# Redesigning a minibinder against a Nocardia CprB domain protein

The target was a CprB tetracyclin repressor-like C-terminal domain-containing protein from Nocardia: MPALEACIGITYVVADLSMNDAMVGAMLKLTHQIGDYRGAQGDNIAKVWGETYRLLAERAIAQGDLDSELDADVVGILLQQLTAGVHIVAVGTETMDQMATRMERAWYFLLPSLVPPEKLSYFREFAARRLRRYVVT

The starting design was an 82-residue minibinder: SRELLFPLLRMLLPLTEAAKEAAAADPDSEAGRFFRRRHAKLGSPSGVVRDIVRRFVDADDDFDDDDDEVEEDIDEFLAALR

Co-folded model of the target and the binder:
């Protein structure tokens, strides 16, 4: 599996777990939504997740699936912001059932800016198809 | 695949360990109750993470191999994270 496909897959796995796993859902609420709640713990998880996305972005650049001009640090932060932001909005607006669809739409919107033009159709189709493999509705 | 499996373990293990800490700090919290229920079945944060990750590994085309190969890969990755 290419590293960019793993990035896309991870965002769908997190969406499914947020919707369907009570423990993960409860912990994401704690880490994302409490401003001065033991922020060190939440910050640590956000740093680990961002670093994980960064490492995958570095590999995706090396694989030729992300544009070589992109900065892996910036991509890693972007994907963590997307993952956290989709969750925070869904909780705050009581639309958890829309997290997966919103994640898919985010990938559709972002991929033109991330991948070489000749690979865009492939990754858009992958992102559309892979959603149903990971997300149980 | 190893490309999906290791990142998931890397991300979910700290979250599950934080859930264990939350359960210890406030056993009656939502997170504490859900962690204790799951931990009672699975014995450890590593066991909880393994149970979570198995669902997505089975859904991935890259993991058509038998359960023993997947379990060995999980064991290898968890050891590397320690």

The site was largely helical. It combined hydrophobic target residues, including I10, V13, L17, M23, M27, W49 and Y134, with charged ones such as D16, D21 and R59. The binder faced it with helices 1, 2 and 3. Every structure and binding outcome described here was predicted by computation, not measured.

Each round applied substitutions to the reference, meaning the best design so far. Substituted positions always belong to the binder.

## Round 1: L8->R + I52->V

L8 in helix 1 packed against target V13, and I52 in helix 3 against target L17. Compared with the reference, the pair likely lost heavily on binding. No reliable pose emerged. A charge beside V13 or a shorter side chain at L17 could each have disrupted hydrophobic packing.

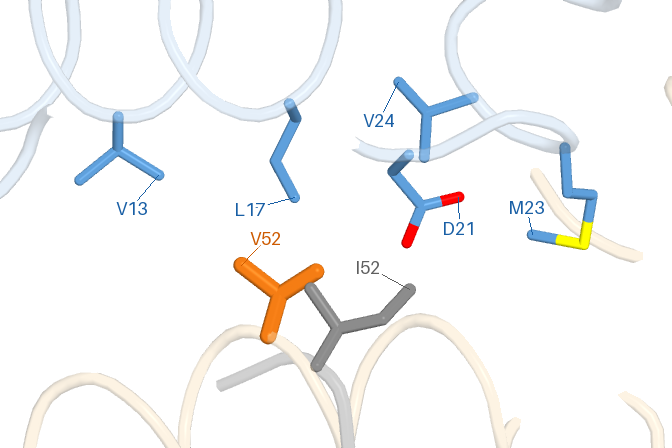
I52->V laid onto the earlier pose near target L17 and V24, with the old side chain gray, the new one orange and target residues blue. In every panel, a dashed line is a polar contact in that particular model; the discussion ignores those that don't recur across predictions.

## Round 2: E3->I + L4->W + A19->W + F56->Y

E3 touched target M1 and formed a salt bridge with target R59. L4 rested on target Y134, A19 on M23 and M27, and F56 on V13, D16, L17 and Y134. These substitutions were expected to lower affinity sharply.

Y56 kept its neighbors and added a hydrogen bond to D16, but I3 lost the salt bridge. W4 moved to target A6, I10 and V13, while W19 also reached A26. Binder R10 lost its hydrogen bond to target T52, suggesting that the tryptophans may have unsettled helix 1.

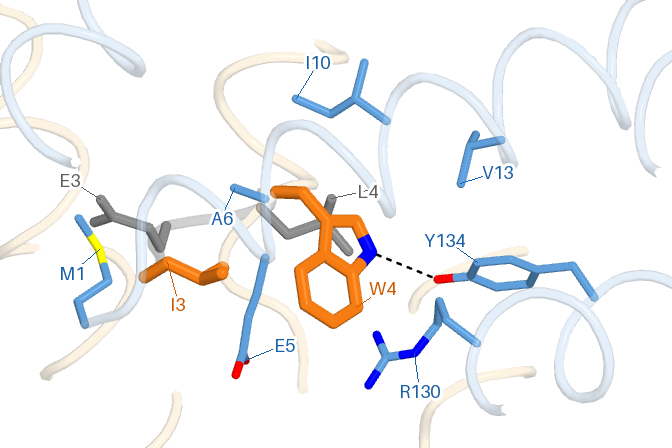
L4->W and E3->I near target M1, A6, I10, V13 and Y134.

## Round 3: L8->Q + R38->N

L8 lay against target V13, and binder R38 in helix 2 paired with target D21. The substituted binder was predicted to grip far less tightly. It could not be placed with confidence. Glutamine put a polar group by a hydrophobic surface, and asparagine could not supply a salt bridge, so either may have contributed.

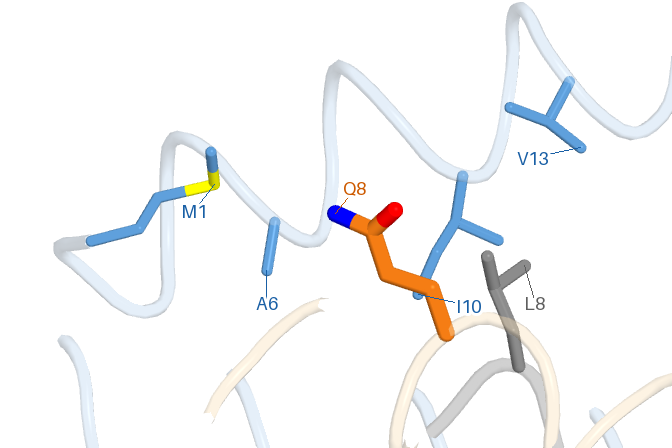
L8->Q near target I10 and V13.

## Round 4: L8->A + L13->Y + F56->L + D60->T

L8 and F56 shared target V13, with F56 also covering D16, L17 and Y134. Binder L13 had no consistent contact, and D60, in a loop, paired with target R130. Against the reference, this set likely lost by a wide margin.

A8 only grazed target I10, L56 retained just V13, and Y13 found no steady partner. T60 gave up the salt bridge, although binder D62 took it over. Binder R55 also separated from target D16. Shrinking positions 8 and 56 together probably left this patch poorly filled.

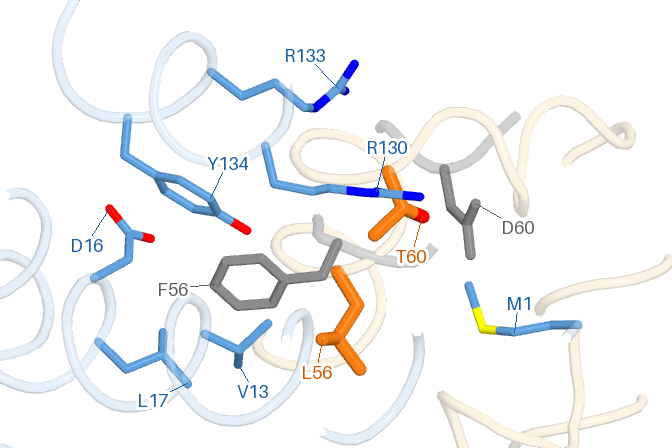
F56->L and D60->T near target V13, D16, L17, R130 and Y134.

## Round 5: E30->V + F34->Y

In helix 2, E30 touched target A26 and F34 covered target A22 and M23. The substitutions were expected to leave affinity about the same, and the reference was kept. Both new residues retained the old partners, suggesting that this edge accepted different side chains when packing was preserved.

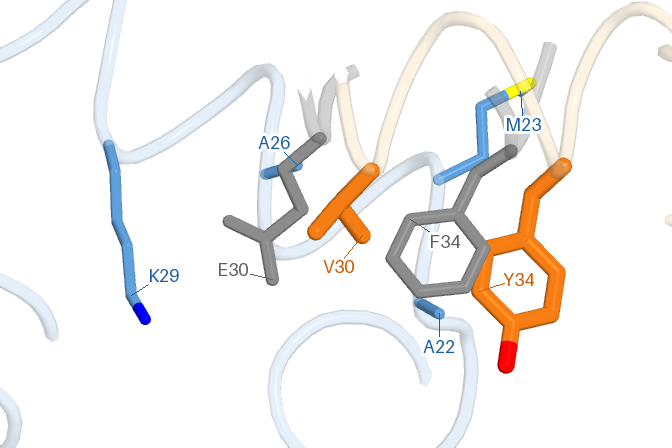
F34->Y and E30->V near target A22, M23 and A26.

## Round 6: E21->D + R55->N

E21 in helix 1 had no lasting target contact, whereas R55 in helix 3 formed a salt bridge with target D16. This form gripped less tightly in the prediction. Binder D21 merely brushed target R38, N55 had no steady partner, and F56 slipped off target L17. Removing the positive charge near D16 was the likelier cause.

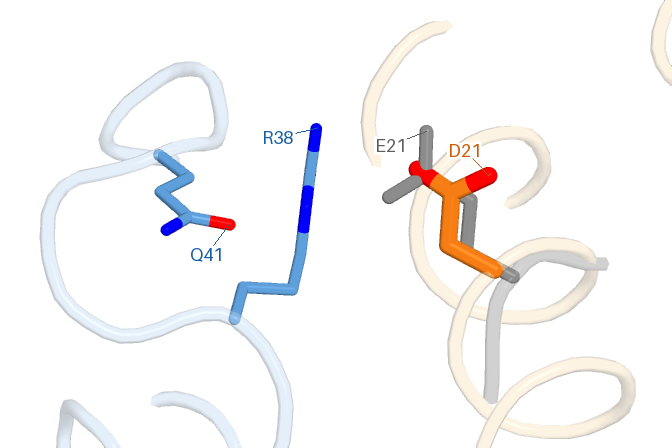
E21->D near target R38 and Q41.

## Round 7: E3->K + V48->A

E3 contacted target M1 and R59, while binder V48 in helix 3 packed on target M23. The pair likely fell far behind the reference on binding. K3 still touched M1 but replaced attraction to R59 with a like charge, and A48 no longer held M23. Either loss could have mattered.

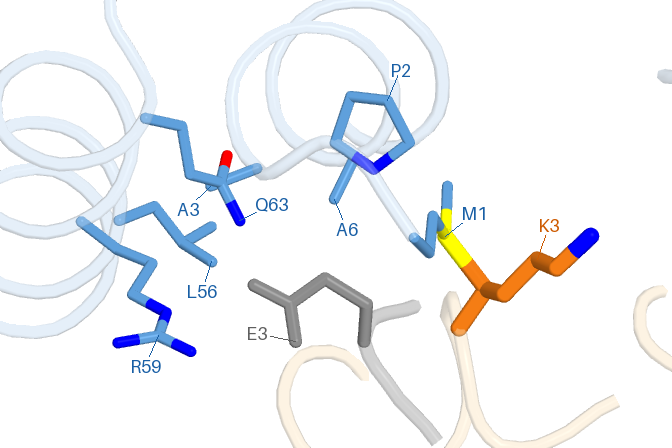
E3->K near target M1 and R59.

## Round 8: L4->K + F34->M + R38->E + R55->K

L4 packed on target Y134 and F34 on target A22 and M23. Binder R38 and R55 paired with target D21 and D16, respectively. Together, the substitutions were expected to lower affinity.

The pose shifted. K55 kept the bridge to D16 and added packing, but K4 and M34 made only glancing contacts. E38 lay against A22 and M23 without a salt bridge. New contacts with target L30 and I45 apparently did not offset these losses.

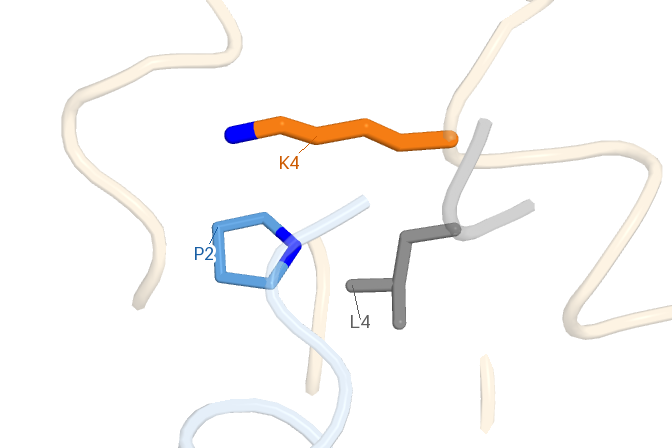
L4->K near target P2, with the old binder laid onto the new pose.

## Round 9: P14->Y + D62->W

P14 in helix 1 skimmed target I45 and V48, and loop residue D62 skimmed target M1. The substituted form was modelled to hold the target less tightly.

Y14 hydrogen-bonded to target D36 and packed on R38 and I45, while W62 spread over target A6, G9, I10, V13 and R130. However, the binder moved, pulling its L4 off Y134 and its P7 off I10. The large rings seem to have gained contacts at the expense of the existing fit.

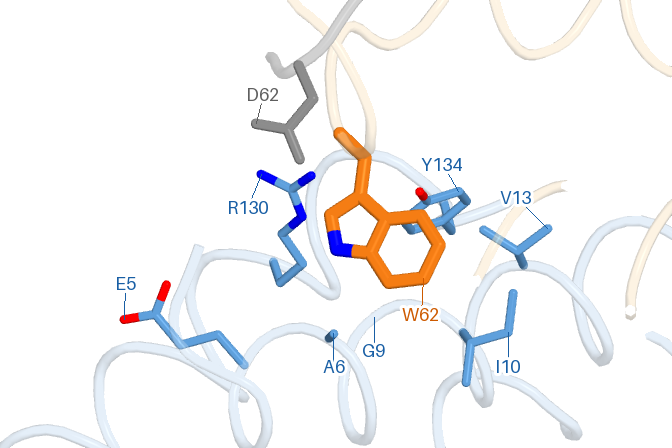
D62->W near target A6, I10, V13 and R130, with the old binder laid onto the new pose.

## Round 10: L8->A + A59->R

L8 packed on target V13, and A59 in helix 3 only brushed target R133. Against the reference, the pair likely won on binding, and it became the new reference.

The pose shifted, with A8 still on V13 and binder R59 forming a salt bridge to target D16. Binder L12 gained target V24 and A18 gained T31, although R10 lost its hydrogen bond to T52. The added charge plausibly suited the acidic D16, while alanine may have allowed a closer approach. L8->A had also appeared in the losing set of round 4, so its value may depend on its neighbors.

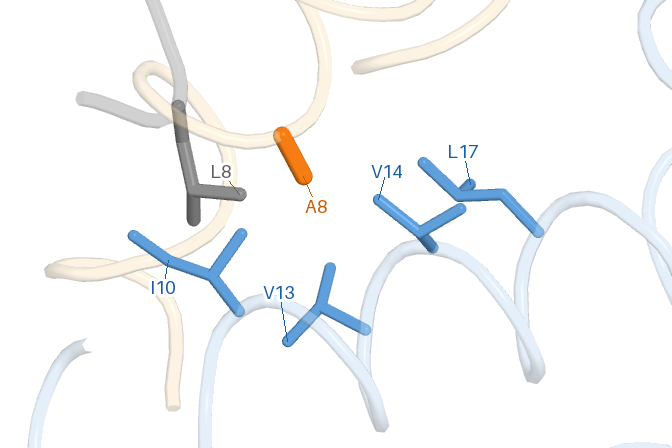
L8->A near target I10, V13 and L17.

## Round 11: S29->V + D60->T

Both positions lay in loops. S29 grazed target L30 and Q33, and D60 now had no steady partner. The substitutions were expected to reduce affinity greatly.

V29 remained marginal and T60 settled on target Y134. The pose moved, taking binder L4 off target M1 and A6, and A8 off V13. The local contacts did not explain so large a drop, though the branched side chains may have altered loop shape.

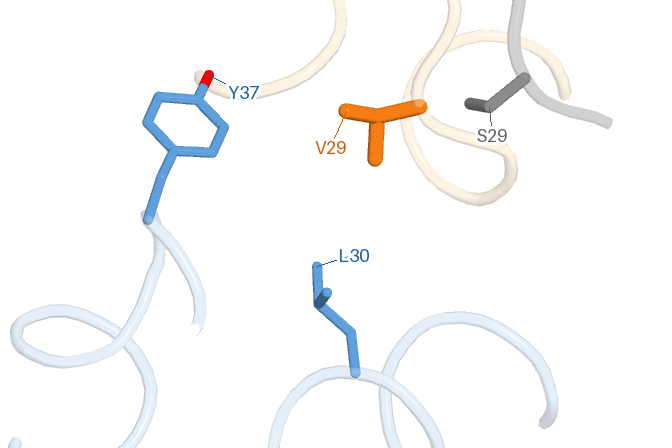
S29->V near target L30 and Y37, with the old binder laid onto the new pose.

## Round 12: P14->A + E17->D + D26->E + F56->Y

P14 now packed on target I45 and V48, and F56 on target L17. E17 in helix 1 and D26 in the following loop grazed target Q41 and Q33, respectively. This form was predicted to grip more tightly, and all its substitutions passed into the new reference.

Y56 covered target V13, D16, L17 and Y134 and hydrogen-bonded to the Y134 backbone. E26 reached target I34, A14 kept V48, and D17 had no steady contact. Binder E3 regained its bridge to target R59. Tyrosine plausibly combined ring packing with a polar anchor, and removing proline may have regularized helix 1. Neither was tested alone, and F56->Y had not rescued round 2.

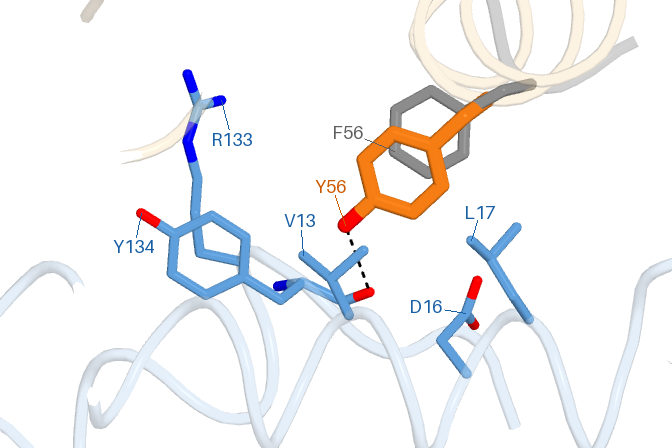
F56->Y near target V13, D16, L17 and Y134.

## Round 13: R10->A + A18->G + A22->V + Y56->Q

In helix 1, R10 lay on target V48, A18 on I45, and A22 on L30 and I34. Y56 spanned the patch from target V13 to Y134. The set likely trailed the reference badly on binding.

V22 kept its partners, but A10 and G18 made only faint contacts, and Q56 retained just L17. Losing the ring and its hydrogen bond probably hurt, and glycine may have weakened the helix.

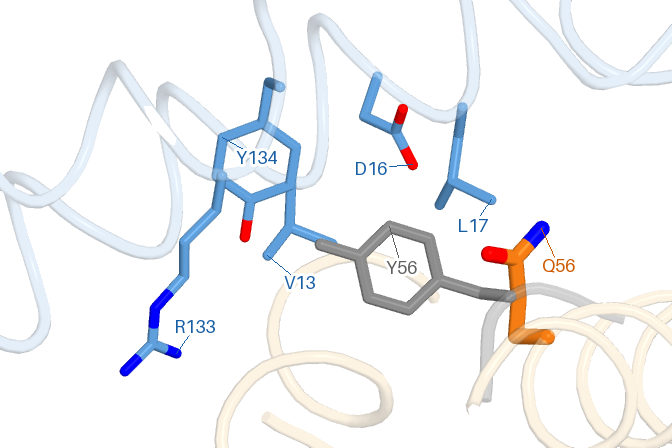
Y56->Q near target V13, D16, L17 and Y134.

## Round 14: R10->M + A23->N + E26->M + R59->F

R10 touched target V48, A23 grazed L30, and E26 touched I34. Binder R59 paired with target D16 and packed on V136. The substitutions were expected to cut affinity steeply. No dependable pose was found. Phenylalanine could not pair with D16, a plausible cause, but the other substitutions could also have contributed.

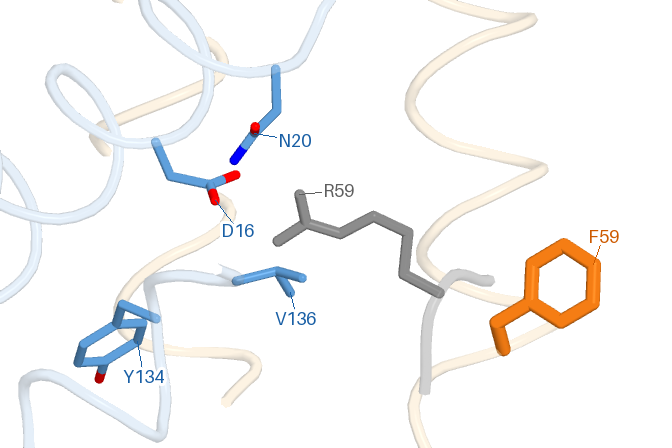
R59->F laid onto the earlier pose near target D16, Y134 and V136.

## Round 15: A18->Q + E21->H + A22->H + A31->F

A18 packed on target I45, E21 hydrogen-bonded to Q41, and A22 touched L30 and I34. A31 in helix 2 lay on target A26, K29 and L30. The resulting binder had a much looser predicted grip.

Q18 and H22 made backbone hydrogen bonds around target Y37, H21 left Q41 for Y37 and A40, and F31 reached target M27. Yet binder T16 and F35 both lost M27. Replacing the closely packed alanines may have wedged the surfaces apart.

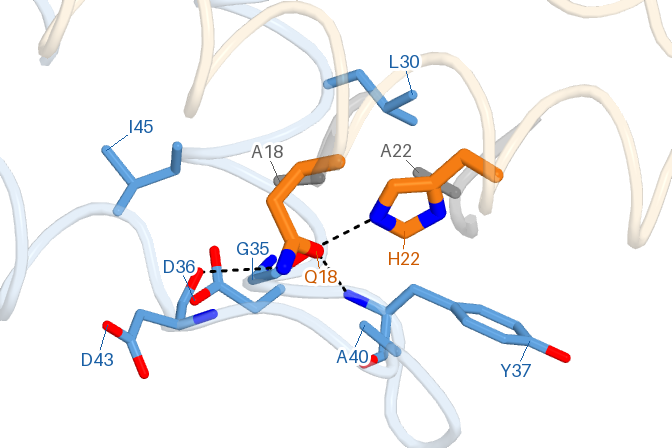
A18->Q and A22->H near target L30, G35, Y37, D43 and I45.

## Round 16: P7->V + L12->M + A14->S + E26->S

P7 packed on target I10 and L56, and L12 grazed L17 and V24. A14 touched target V48, and E26 touched I34. Relative to the reference, the set likely lost on binding.

M12 packed on target W49 and S14 hydrogen-bonded to it, while S26 kept I34. However, V7 lost L56, and binder Y56 lost its hydrogen bond to the Y134 backbone. The gains at W49 apparently did not compensate.

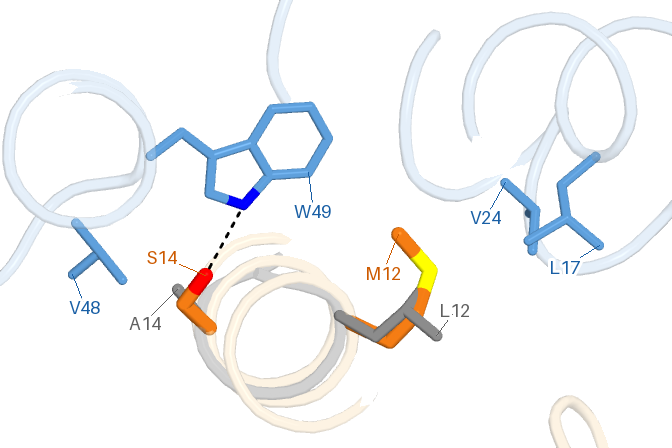
A14->S and L12->M near target L17, V24, V48 and W49.

## Round 17: L12->A + A18->S + V48->A + Y56->R

L12 grazed target L17 and V24, A18 packed on I45, and binder V48 on M23. Y56 lay across target V13, D16, L17 and Y134. These substitutions were expected to lower affinity greatly.

R56 bridged to D16 and kept L17 but gave up V13 and Y134. A12 packed on V24, S18 moved to target R38, and A48 scarcely reached M23. The new salt bridge seemingly could not replace the lost packing.

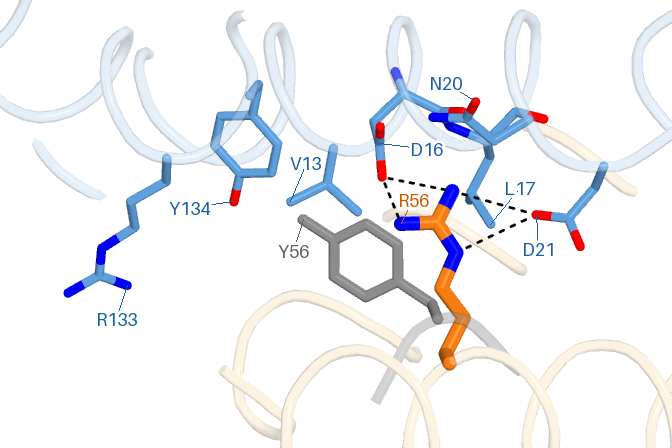
Y56->R near target V13, D16, L17 and Y134.

## The final design

The best design came from round 12 and carried L8->A + P14->A + E17->D + D26->E + F56->Y + A59->R. It was predicted to bind far better than the start, with a confidently modelled interface.

Its sequence was: SRELLFPALRMLLALTDAAKEAAAAEPDSEAGRFFRRRHAKLGSPSGVVRDIVRRYVDRDDDFDDDDDEVEEDIDEFLAALR

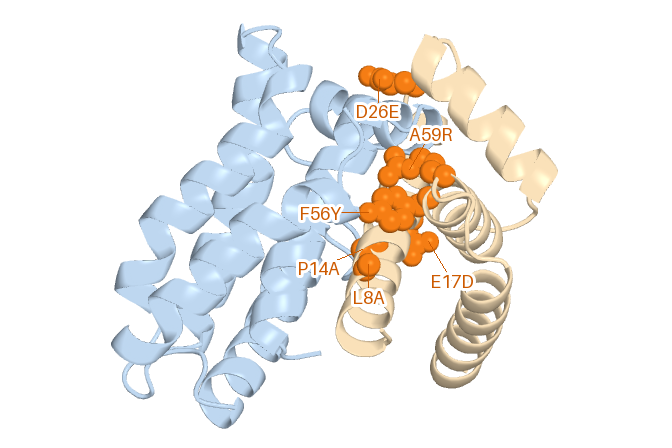
The final complex, with the target pale blue, the binder pale orange and side chains that differ from the start as orange spheres.

## What the predictions favor against this target

The predictions favored a hydrophobic face on helix 1. Binder L4 and P7 covered target I10, while M11 and L15, never varied, packed around target W49. Small alanines at binder positions 18, 19, 22 and 31 fitted against target I45, M27 and L30. Binder F34, F35 and V48 enclosed target M23, and I52 covered L17 and V24.

At binder position 56, the preferred side chain was aromatic, with the final tyrosine reaching the target Y134 backbone. Complementary charges bordered this packing: binder E3 paired with target R59, binder R55 with target D21, and binder R59 with target D16.

The predictions argued against polar residues at binder position 8, nonaromatic ones at 56, trimming V48, removing those charge pairs, and adding bulk where the helices already fitted closely. Since substitutions always came in groups, these preferences remain inferences, but new contacts repeatedly failed to improve predicted binding when established ones were lost.